The target is a thioredoxin domain-containing protein from unclassified Candidatus Altiarchaeales.

Target sequence: MMKILVFVGSHCPHCPAAVKVVKDVSGEYRKYGVTFEKIRTRTPEGKKLSGNYGISAVPTIIILDKKGNESKRITGAPKESSLKSDIEEILGIKKKSFFDRILGR

Starting binder: MELIDLKKLKSIQDVEAVMDEVIQALRQGEVSEEIFDYVLDLFDLYQDFLVDNEDENREAYEQAYLYYWREASYYYGGYYYYYYYYYQ

Predicted complex (target, then binder):
């Protein structure tokens, strides 16, 4: 099961957008075992996790592989297409690009 | 002021109404750590409603969120700086 952590703070204008993108995209990939969890940095658990991952800014997105290891770190609100590409790459289901198909790669 | 149970707030408009009351109380000198903690909880709830808000007013709600945060932070300078610096 791949889990996506979204670290957020109370004064964070870009956090709602980041959470929405992660929530929508993880939902699209739920059949591949993708879930997400929003982490509030000011809670006791959020402080502990922020320390463990070295979170210095919000929003920060951490993509964990099936073993729970950090595979990708994104600062700020990601574009939906970029997040989908990152997820597919980590899952090993990334589709070949248009140029890859044309060049026979 | 009497702090309304956050579980009773069901919409972004409910949160904004409480925010207006809290800002007014702060302006009248009702400044405390309890009220500041409550303000942080209100901002967290505002964000939750904003994440699921898909209507055309989303940008206006984001600007209102920043306005309320700025207004509250005026009264909690040092405490606000700690939370802003380490938890944004």
């Amino acid at each position: 099961m791949m889990k996506i952590l979204v670290f957020v703070g109370s004064h964070c204008p870009h956090c709602p957008a980041a959470v929405k993108v992660v929530k929508d995209v993880s939902g699209e990939y739920r059949k591949y075992g993708v879930t997400f969890e929003k982490i509030r940095t000011r809670t006791p658990e959020g402080k502990k996790l922020s320390g463990n991952y070295g979170i210095s800014a919000v929003p920060t997105i951490i993509i964990l592989d099936k073993k729970g290891n950090e595979s990708k770190r994104i600062t700020g609100a990601p574009k939906e297409s970029s997040l989908k590409s990152d997820i597919e790459e980590i899952l090993g289901i990334k589709k070949k690009s248009f140029f890859d198909r044309i060049l026979g790669r | 002021m009497e702090l309304i149970d956050l579980k009773k707030l069901k919409s972004i408009q409910d949160v904004e109404a409480v925010m207006d009351e809290v800002i007014q109380a702060l302006r009248q000198g009702e400044v405390s750590e309890e009220i500041f903690d409550y303000v942080l909880d209100l901002f967290d709830l505002y964000q939750d409603f904003l994440v699921d808000n898909e209507d055309e007013n989303r940008e206006a709600y984001e600007q209102a969120y920043l306005y309320y945060w700025r207004e509250a932070s005026y009264y909690y300078g040092g405490y606000y700086y700690y939370y802003y610096y380490y938890y944004q």

However plausible they look, all structures and binding effects here are computed predictions, not measurements.

## Position 80

The binder's Y80 has no steady contact with the target. Does changing Y to F at position 80 compromise recognition?

No, predicted recognition improves, and this design becomes the current lead. F80 makes no steady contact either, though the binder's W69 now rests against target S10. The contacts don't clearly explain the gain.

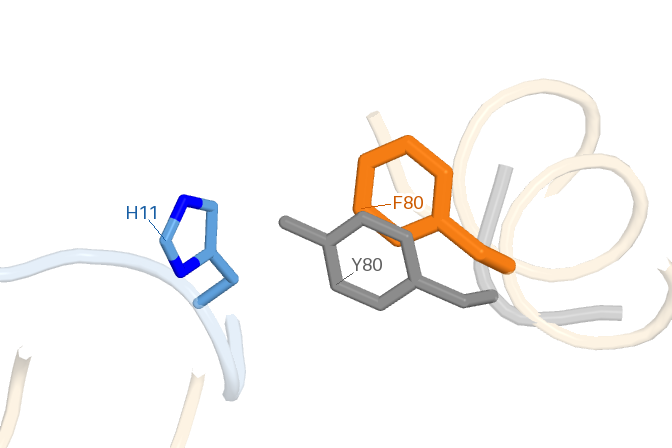
Y to F at position 80 near target H11, with the old side chain gray, the new one orange and target residues blue. These views use one predicted model apiece and draw its polar contacts as dashes; the discussion ignores those that don't recur across predictions.

## Glutamate at 47

The binder's Q47 hydrogen-bonds to the backbone of target G9 and S10 and lies against P16. Assuming a design with Q to E at position 47 were built, would it beat the current lead?

Probably not; it is predicted to fall far short, with no reliable binding pose. Glutamine's amide can donate hydrogen bonds to backbone carbonyls and glutamate's carboxylate cannot, which may be the problem.

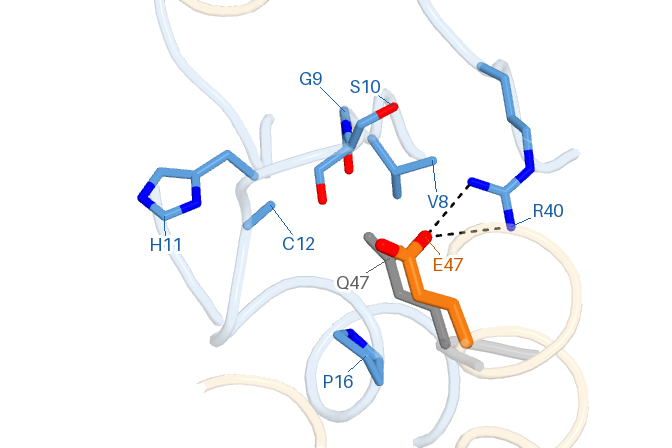
Q to E at position 47, with target G9, S10, P16 and R40.

## Position 66

The binder's L66 sits against target P13. Is L to I at position 66 likely to strengthen binding?

No, the prediction is about neutral, so L66 stays. Isoleucine touches the same proline, suggesting that either hydrophobic shape serves.

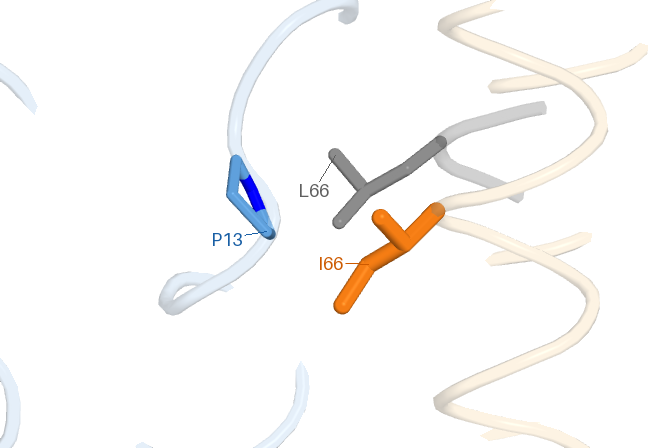
L to I at position 66, beside target P13.

## Phenylalanine at 47

How does Q to F at position 47, replacing the amide that bonds to target G9 and S10, alter recognition?

Predicted recognition worsens, and the model cannot place the binder with confidence. A phenyl ring offers the target's backbone no comparable hydrogen bonds and may be too bulky here.

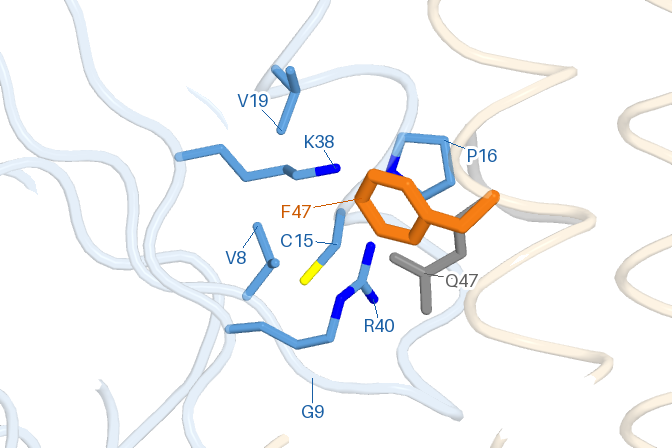
Q to F at position 47, with target G9, P16 and V19.

## Positions 37 and 47

The binder's D37 only grazes target R42, while Q47 holds the G9 and S10 backbone. Could D to F at position 37, with Q to L at position 47, give a tighter hold?

No, the predicted hold is far looser, with no dependable pose. Leucine's inability to replace the amide's bonds is a plausible cause, but the substitutions can't be separated.

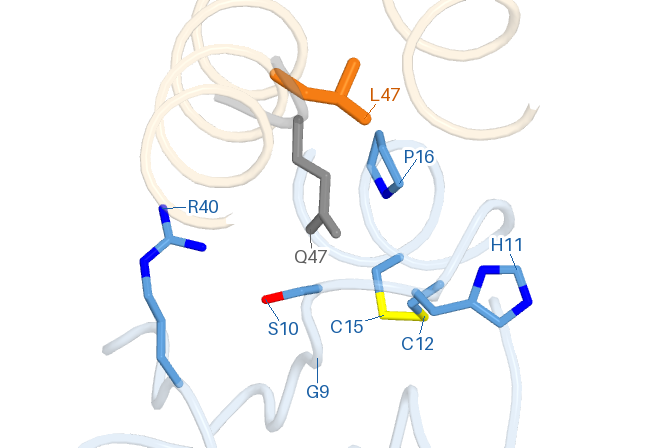
Q to L at position 47, laid onto the earlier design's pose, with target G9, S10 and P16.

## Positions 41 and 51

The binder's D41 forms a salt bridge with target R42, and V51 nestles against P16, V19 and K20. Do D to R at position 41 and V to R at position 51 compromise recognition?

Yes, predicted recognition suffers badly, and no convincing pose emerges. One arginine would face a like charge, and the other would crowd a largely hydrophobic patch. Either could be responsible.

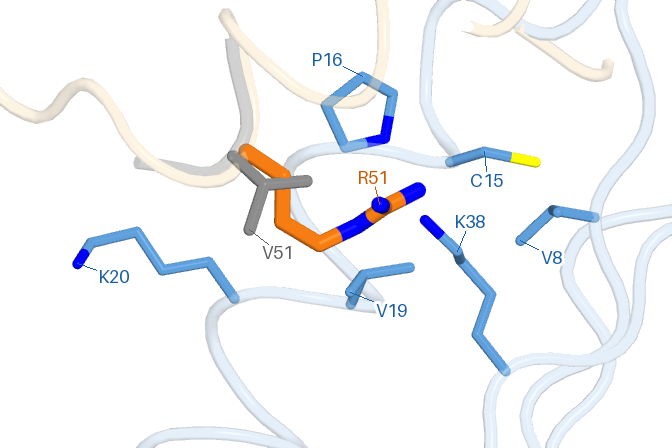
V to R at position 51, laid onto the earlier design's pose, with target P16, V19 and K20.

## Tyrosine at 47

Would a design with Q to Y at position 47, in place of the amide bonded to target G9 and S10, beat the current lead?

Probably not; it is predicted to bind far worse, and its placement is uncertain. Tyrosine can donate a hydrogen bond, but its large ring probably puts the donor in the wrong place.

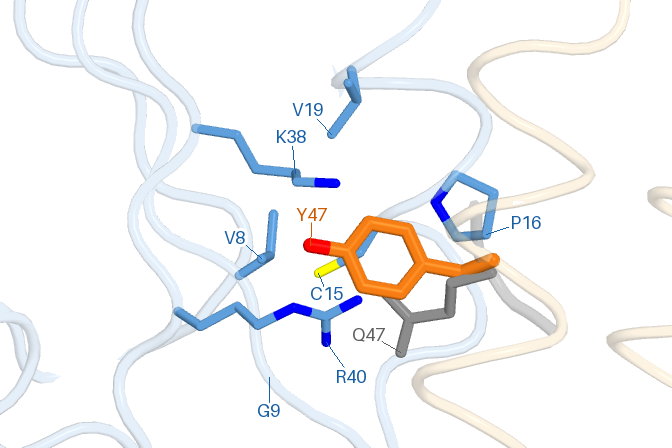
Q to Y at position 47, with target G9, P16 and K38.

## Positions 41 and 58

The binder's D41 pairs with target R42, and R58 brushes P16, A17 and K20. Are D to E at position 41 and R to S at position 58 likely to strengthen binding?

No, they are probably neutral, and neither is kept. E41 hardly reaches R42, and S58 has no steady contact. The binder's Q47 and Y65 lose bonds to the backbone of target S10 and C12 respectively, while its E62 picks up target P13 and H14. These changes may cancel out.

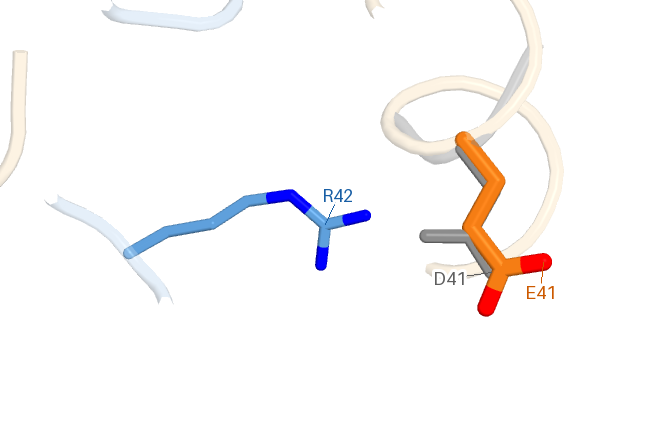
D to E at position 41, beside target R42.

## Glutamine at 69

The binder's W69 leans on target S10 and H11 and hydrogen-bonds to H11. How does W to Q at position 69 alter recognition?

Predicted recognition improves greatly, making this the current lead. The pose shifts, and Q69 hydrogen-bonds to the backbone of target S10 and C12, makes a backbone hydrogen bond with H11, and fits against H11, C12 and P13. Elsewhere, binder Y65 gains contact with target P16 as Q47 loses it. A slim, flexible amide seems to reach the loop's backbone where a rigid indole could not.

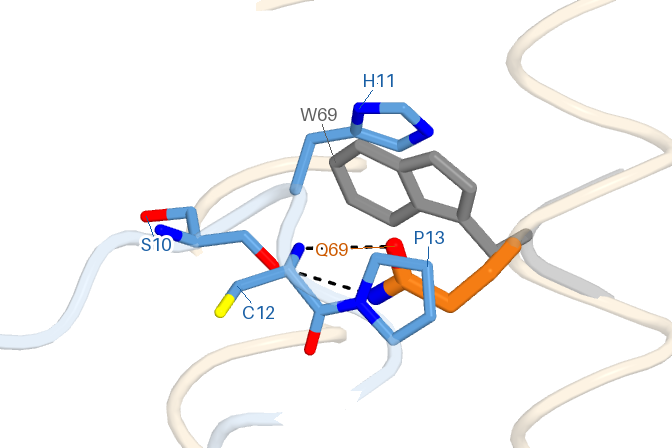
W to Q at position 69, the old binder laid onto the new pose, with target S10, H11, C12 and P13.

## Positions 57 and 62

Neither N57 nor E62 of the binder touches the target steadily. Could N to E at position 57, with E to Y at position 62, tighten the hold?

Yes, a tighter hold is predicted, and both substitutions enter the current lead. E57 makes no steady contact, but Y62 hydrogen-bonds to the backbone of target P13 and lies against P16. Binder Q47 regains P16 and Y84 meets target S56, though Q69 loses its packing against C12 and P13. The tyrosine looks the likelier contributor, but this design doesn't isolate it.

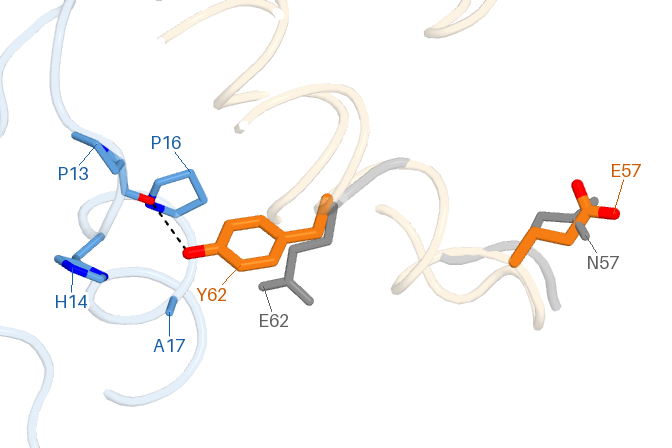
E to Y at position 62 and N to E at position 57, with target P13, H14, P16 and A17.

## Glutamate at 47 in a new setting

With Q69 and Y62 in the binder, Q47 still bonds to target G9 and S10 and touches P16. Does Q to E at position 47 compromise recognition now?

Yes, predicted recognition is weaker. E47 keeps P16 and forms salt bridges with target K38 and R40, but the backbone bonds disappear. Binder Q69 also loses its bond to target C12, and Y84 lets go of S56. Favorable charges apparently don't repay these losses.

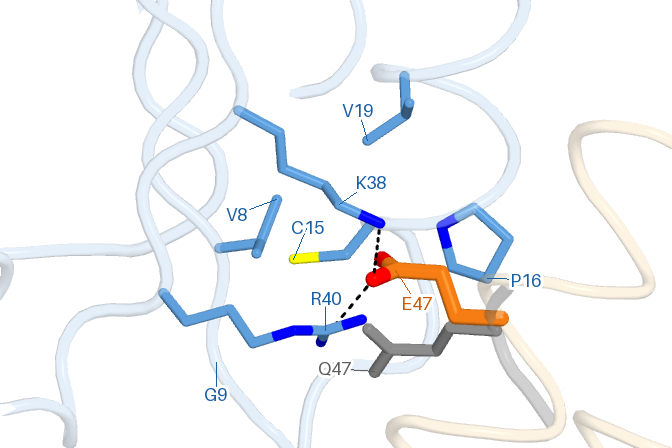
Q to E at position 47, with target G9, P16, K38 and R40.

## Positions 48 and 69

The binder's D48 forms salt bridges with target K38 and R40, and Q69 grips the S10 to C12 backbone. Would a design with D to S at position 48 and Q to I at position 69 beat the current lead?

Probably not; it falls far short in the prediction, without a trustworthy pose. Serine lacks the charge and isoleucine lacks the amide, and either loss could matter.

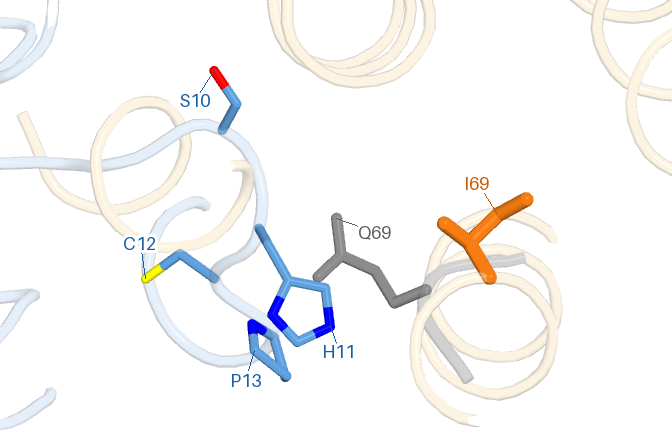
Q to I at position 69, laid onto the earlier design's pose, with target S10, H11, C12 and P13.

## Position 73

The binder's S73 touches target H11. Is S to T at position 73 likely to strengthen binding?

No, it is probably neutral, so serine stays. T73 hydrogen-bonds to H11 while binder Q69 loses its backbone bond with that histidine, perhaps an even trade.

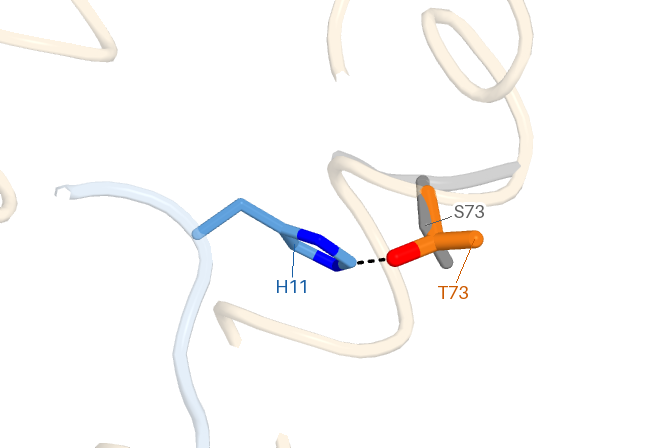
S to T at position 73, beside target H11.

## Positions 47 and 72

The binder's Q47 bonds to target G9 and S10, while A72 has no steady contact. How do Q to E at position 47 and A to F at position 72 alter recognition?

Predicted recognition worsens. E47 again swaps backbone bonds for salt bridges with target K38 and R40, and F72 finds no steady partner. The result resembles the glutamate alone, so the added ring seems to offer no rescue.

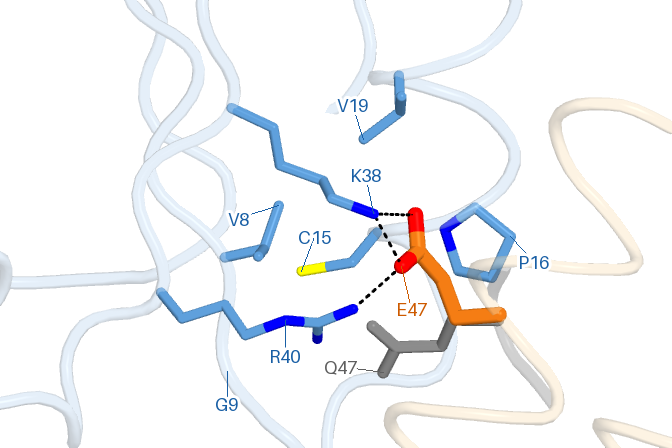
Q to E at position 47, with target G9, P16, K38 and R40.

## Positions 69 and 82

The binder's Q69 bonds to the backbone of target S10 and C12, while Y82 makes no steady contact. Could Q to Y at position 69, with Y to E at position 82, give a tighter hold?

No, a much looser hold is predicted. Y69 lies against target H11 and P13 and keeps the backbone bond with H11, but loses those to S10 and C12. E82 stays out of contact, and binder Y84 loses target S56. Suspicion falls on position 69, though this pair alone can't settle it.

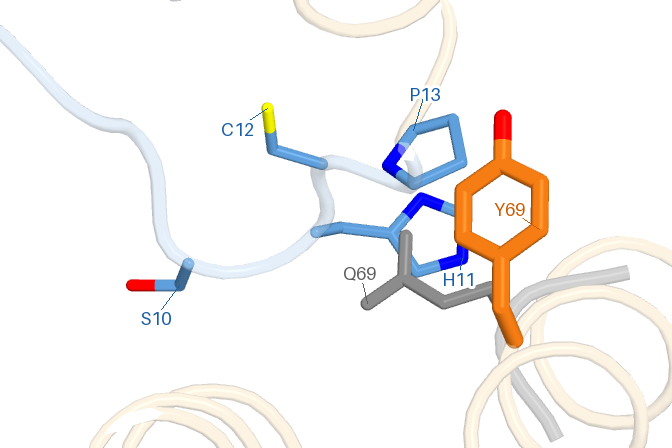
Q to Y at position 69, with target S10, H11, C12 and P13.

## Tyrosine at 69

Does Q to Y at position 69 alone, replacing the amide bonded to target S10 and C12, compromise recognition?

Yes, predicted recognition drops sharply, so the substitution at 82 isn't needed for a large loss. Y69 touches target H11 and P13 without hydrogen-bonding to the loop, and binder Y84 again loses target S56. As with tryptophan, a ring seems a poor stand-in for the amide.

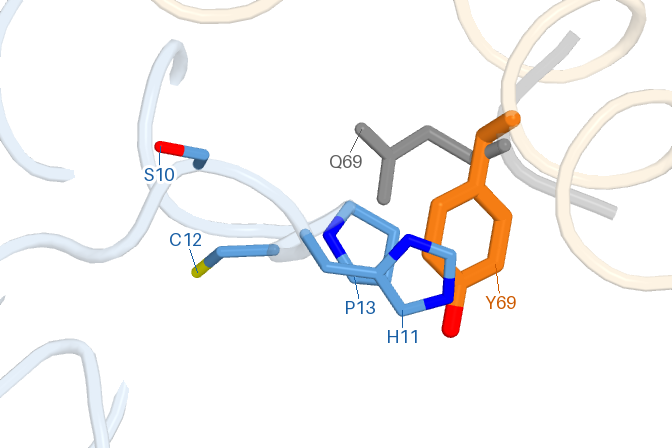
Q to Y at position 69 alone, with target S10, H11, C12 and P13.

## Position 84

The binder's Y84 hydrogen-bonds to the backbone of target S56 and A57 and rests against both and V58. Would a design with Y to F at position 84 beat the current lead?

Probably not; they are predicted to be about even, and tyrosine stays. F84 keeps touching S56 and A57 without the hydrogen bonds, suggesting the hydroxyl adds little here.

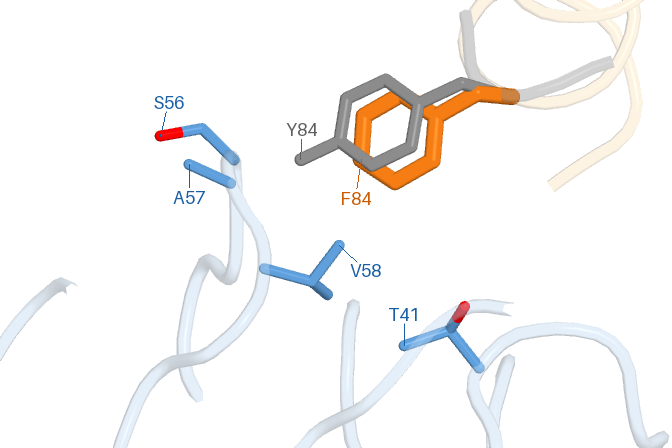
Y to F at position 84, with target S56, A57 and V58.

## Positions 47 and 52

The binder's Q47 bonds to target G9 and S10, and D52 forms a salt bridge with K23. Are Q to E at position 47 and D to E at position 52 likely to strengthen binding?

No, they are predicted to weaken it greatly, leaving no reliable pose. E47 is already unfavorable alone. The longer acid at 52 may add to the damage, but it is never tested separately.

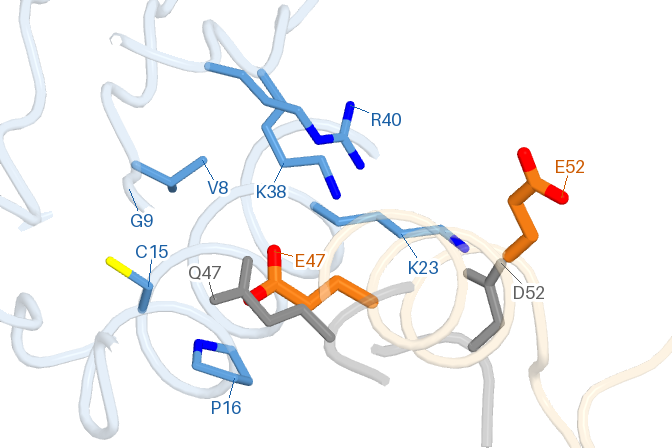
Q to E at position 47 and D to E at position 52, with target G9, K23, K38 and R40.

## Position 62

The binder's Y62 hydrogen-bonds to the backbone of target P13 and lies against P16. How does Y to I at position 62 alter recognition?

Predicted recognition worsens. I62 scarcely reaches P16 and cannot make the hydrogen bond, and binder Q47 and V51 lose P16 too. Tyrosine's reach and hydroxyl probably both help here.

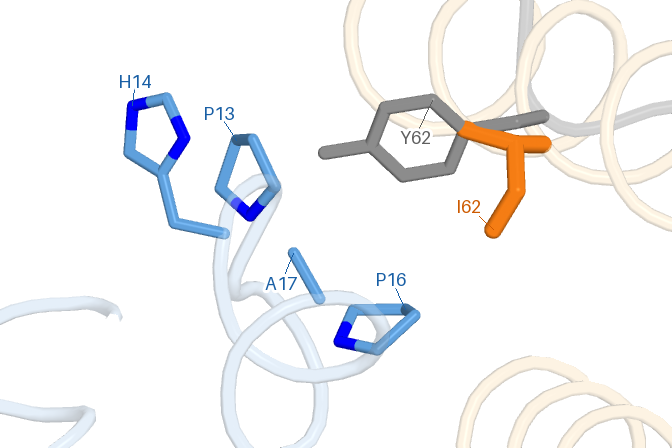
Y to I at position 62, with target P13, H14, P16 and A17.

## What the target wants

The best design overall carries E57, Y62, Q69 and F80. It is predicted to bind far better than the start, with a confidently modelled interface.

Final binder: MELIDLKKLKSIQDVEAVMDEVIQALRQGEVSEEIFDYVLDLFDLYQDFLVDNEDEEREAYYQAYLYYQREASYYYGGYFYYYYYYYQ

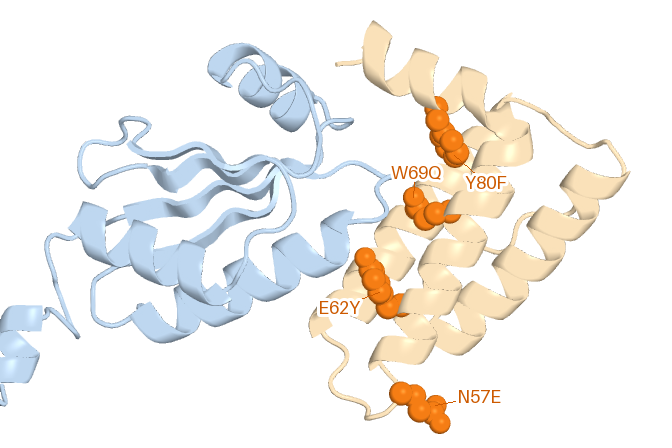
The final complex, target pale blue and binder pale orange, with side chains that differ from the start as orange spheres.

Above all, the predictions favor hydrogen bonds to the backbone of the target's G9 to P13 loop. Glutamine is the best residue tried at binder positions 47 and 69, and tyrosine at 62, with Y65 also bonding to the loop. Nonpolar contacts surround these bonds: binder L50 and V51 cover target P16, leucine or isoleucine at 66 meets P13, and F80 touches H11 in the final model.

The modelled interface also pairs binder acids at 41, 44, 48, 52 and 54 with target K20, K23, K38, R40 and R42, though none is tested alone. Position 73 accepts serine or threonine, and 84 either tyrosine or phenylalanine.

The predictions argue against aromatic rings at 47 or 69, glutamate at 47 even when it gains salt bridges, and isoleucine at 62. They also disfavor arginines at 41 and 51 together, and serine at 48 combined with isoleucine at 69.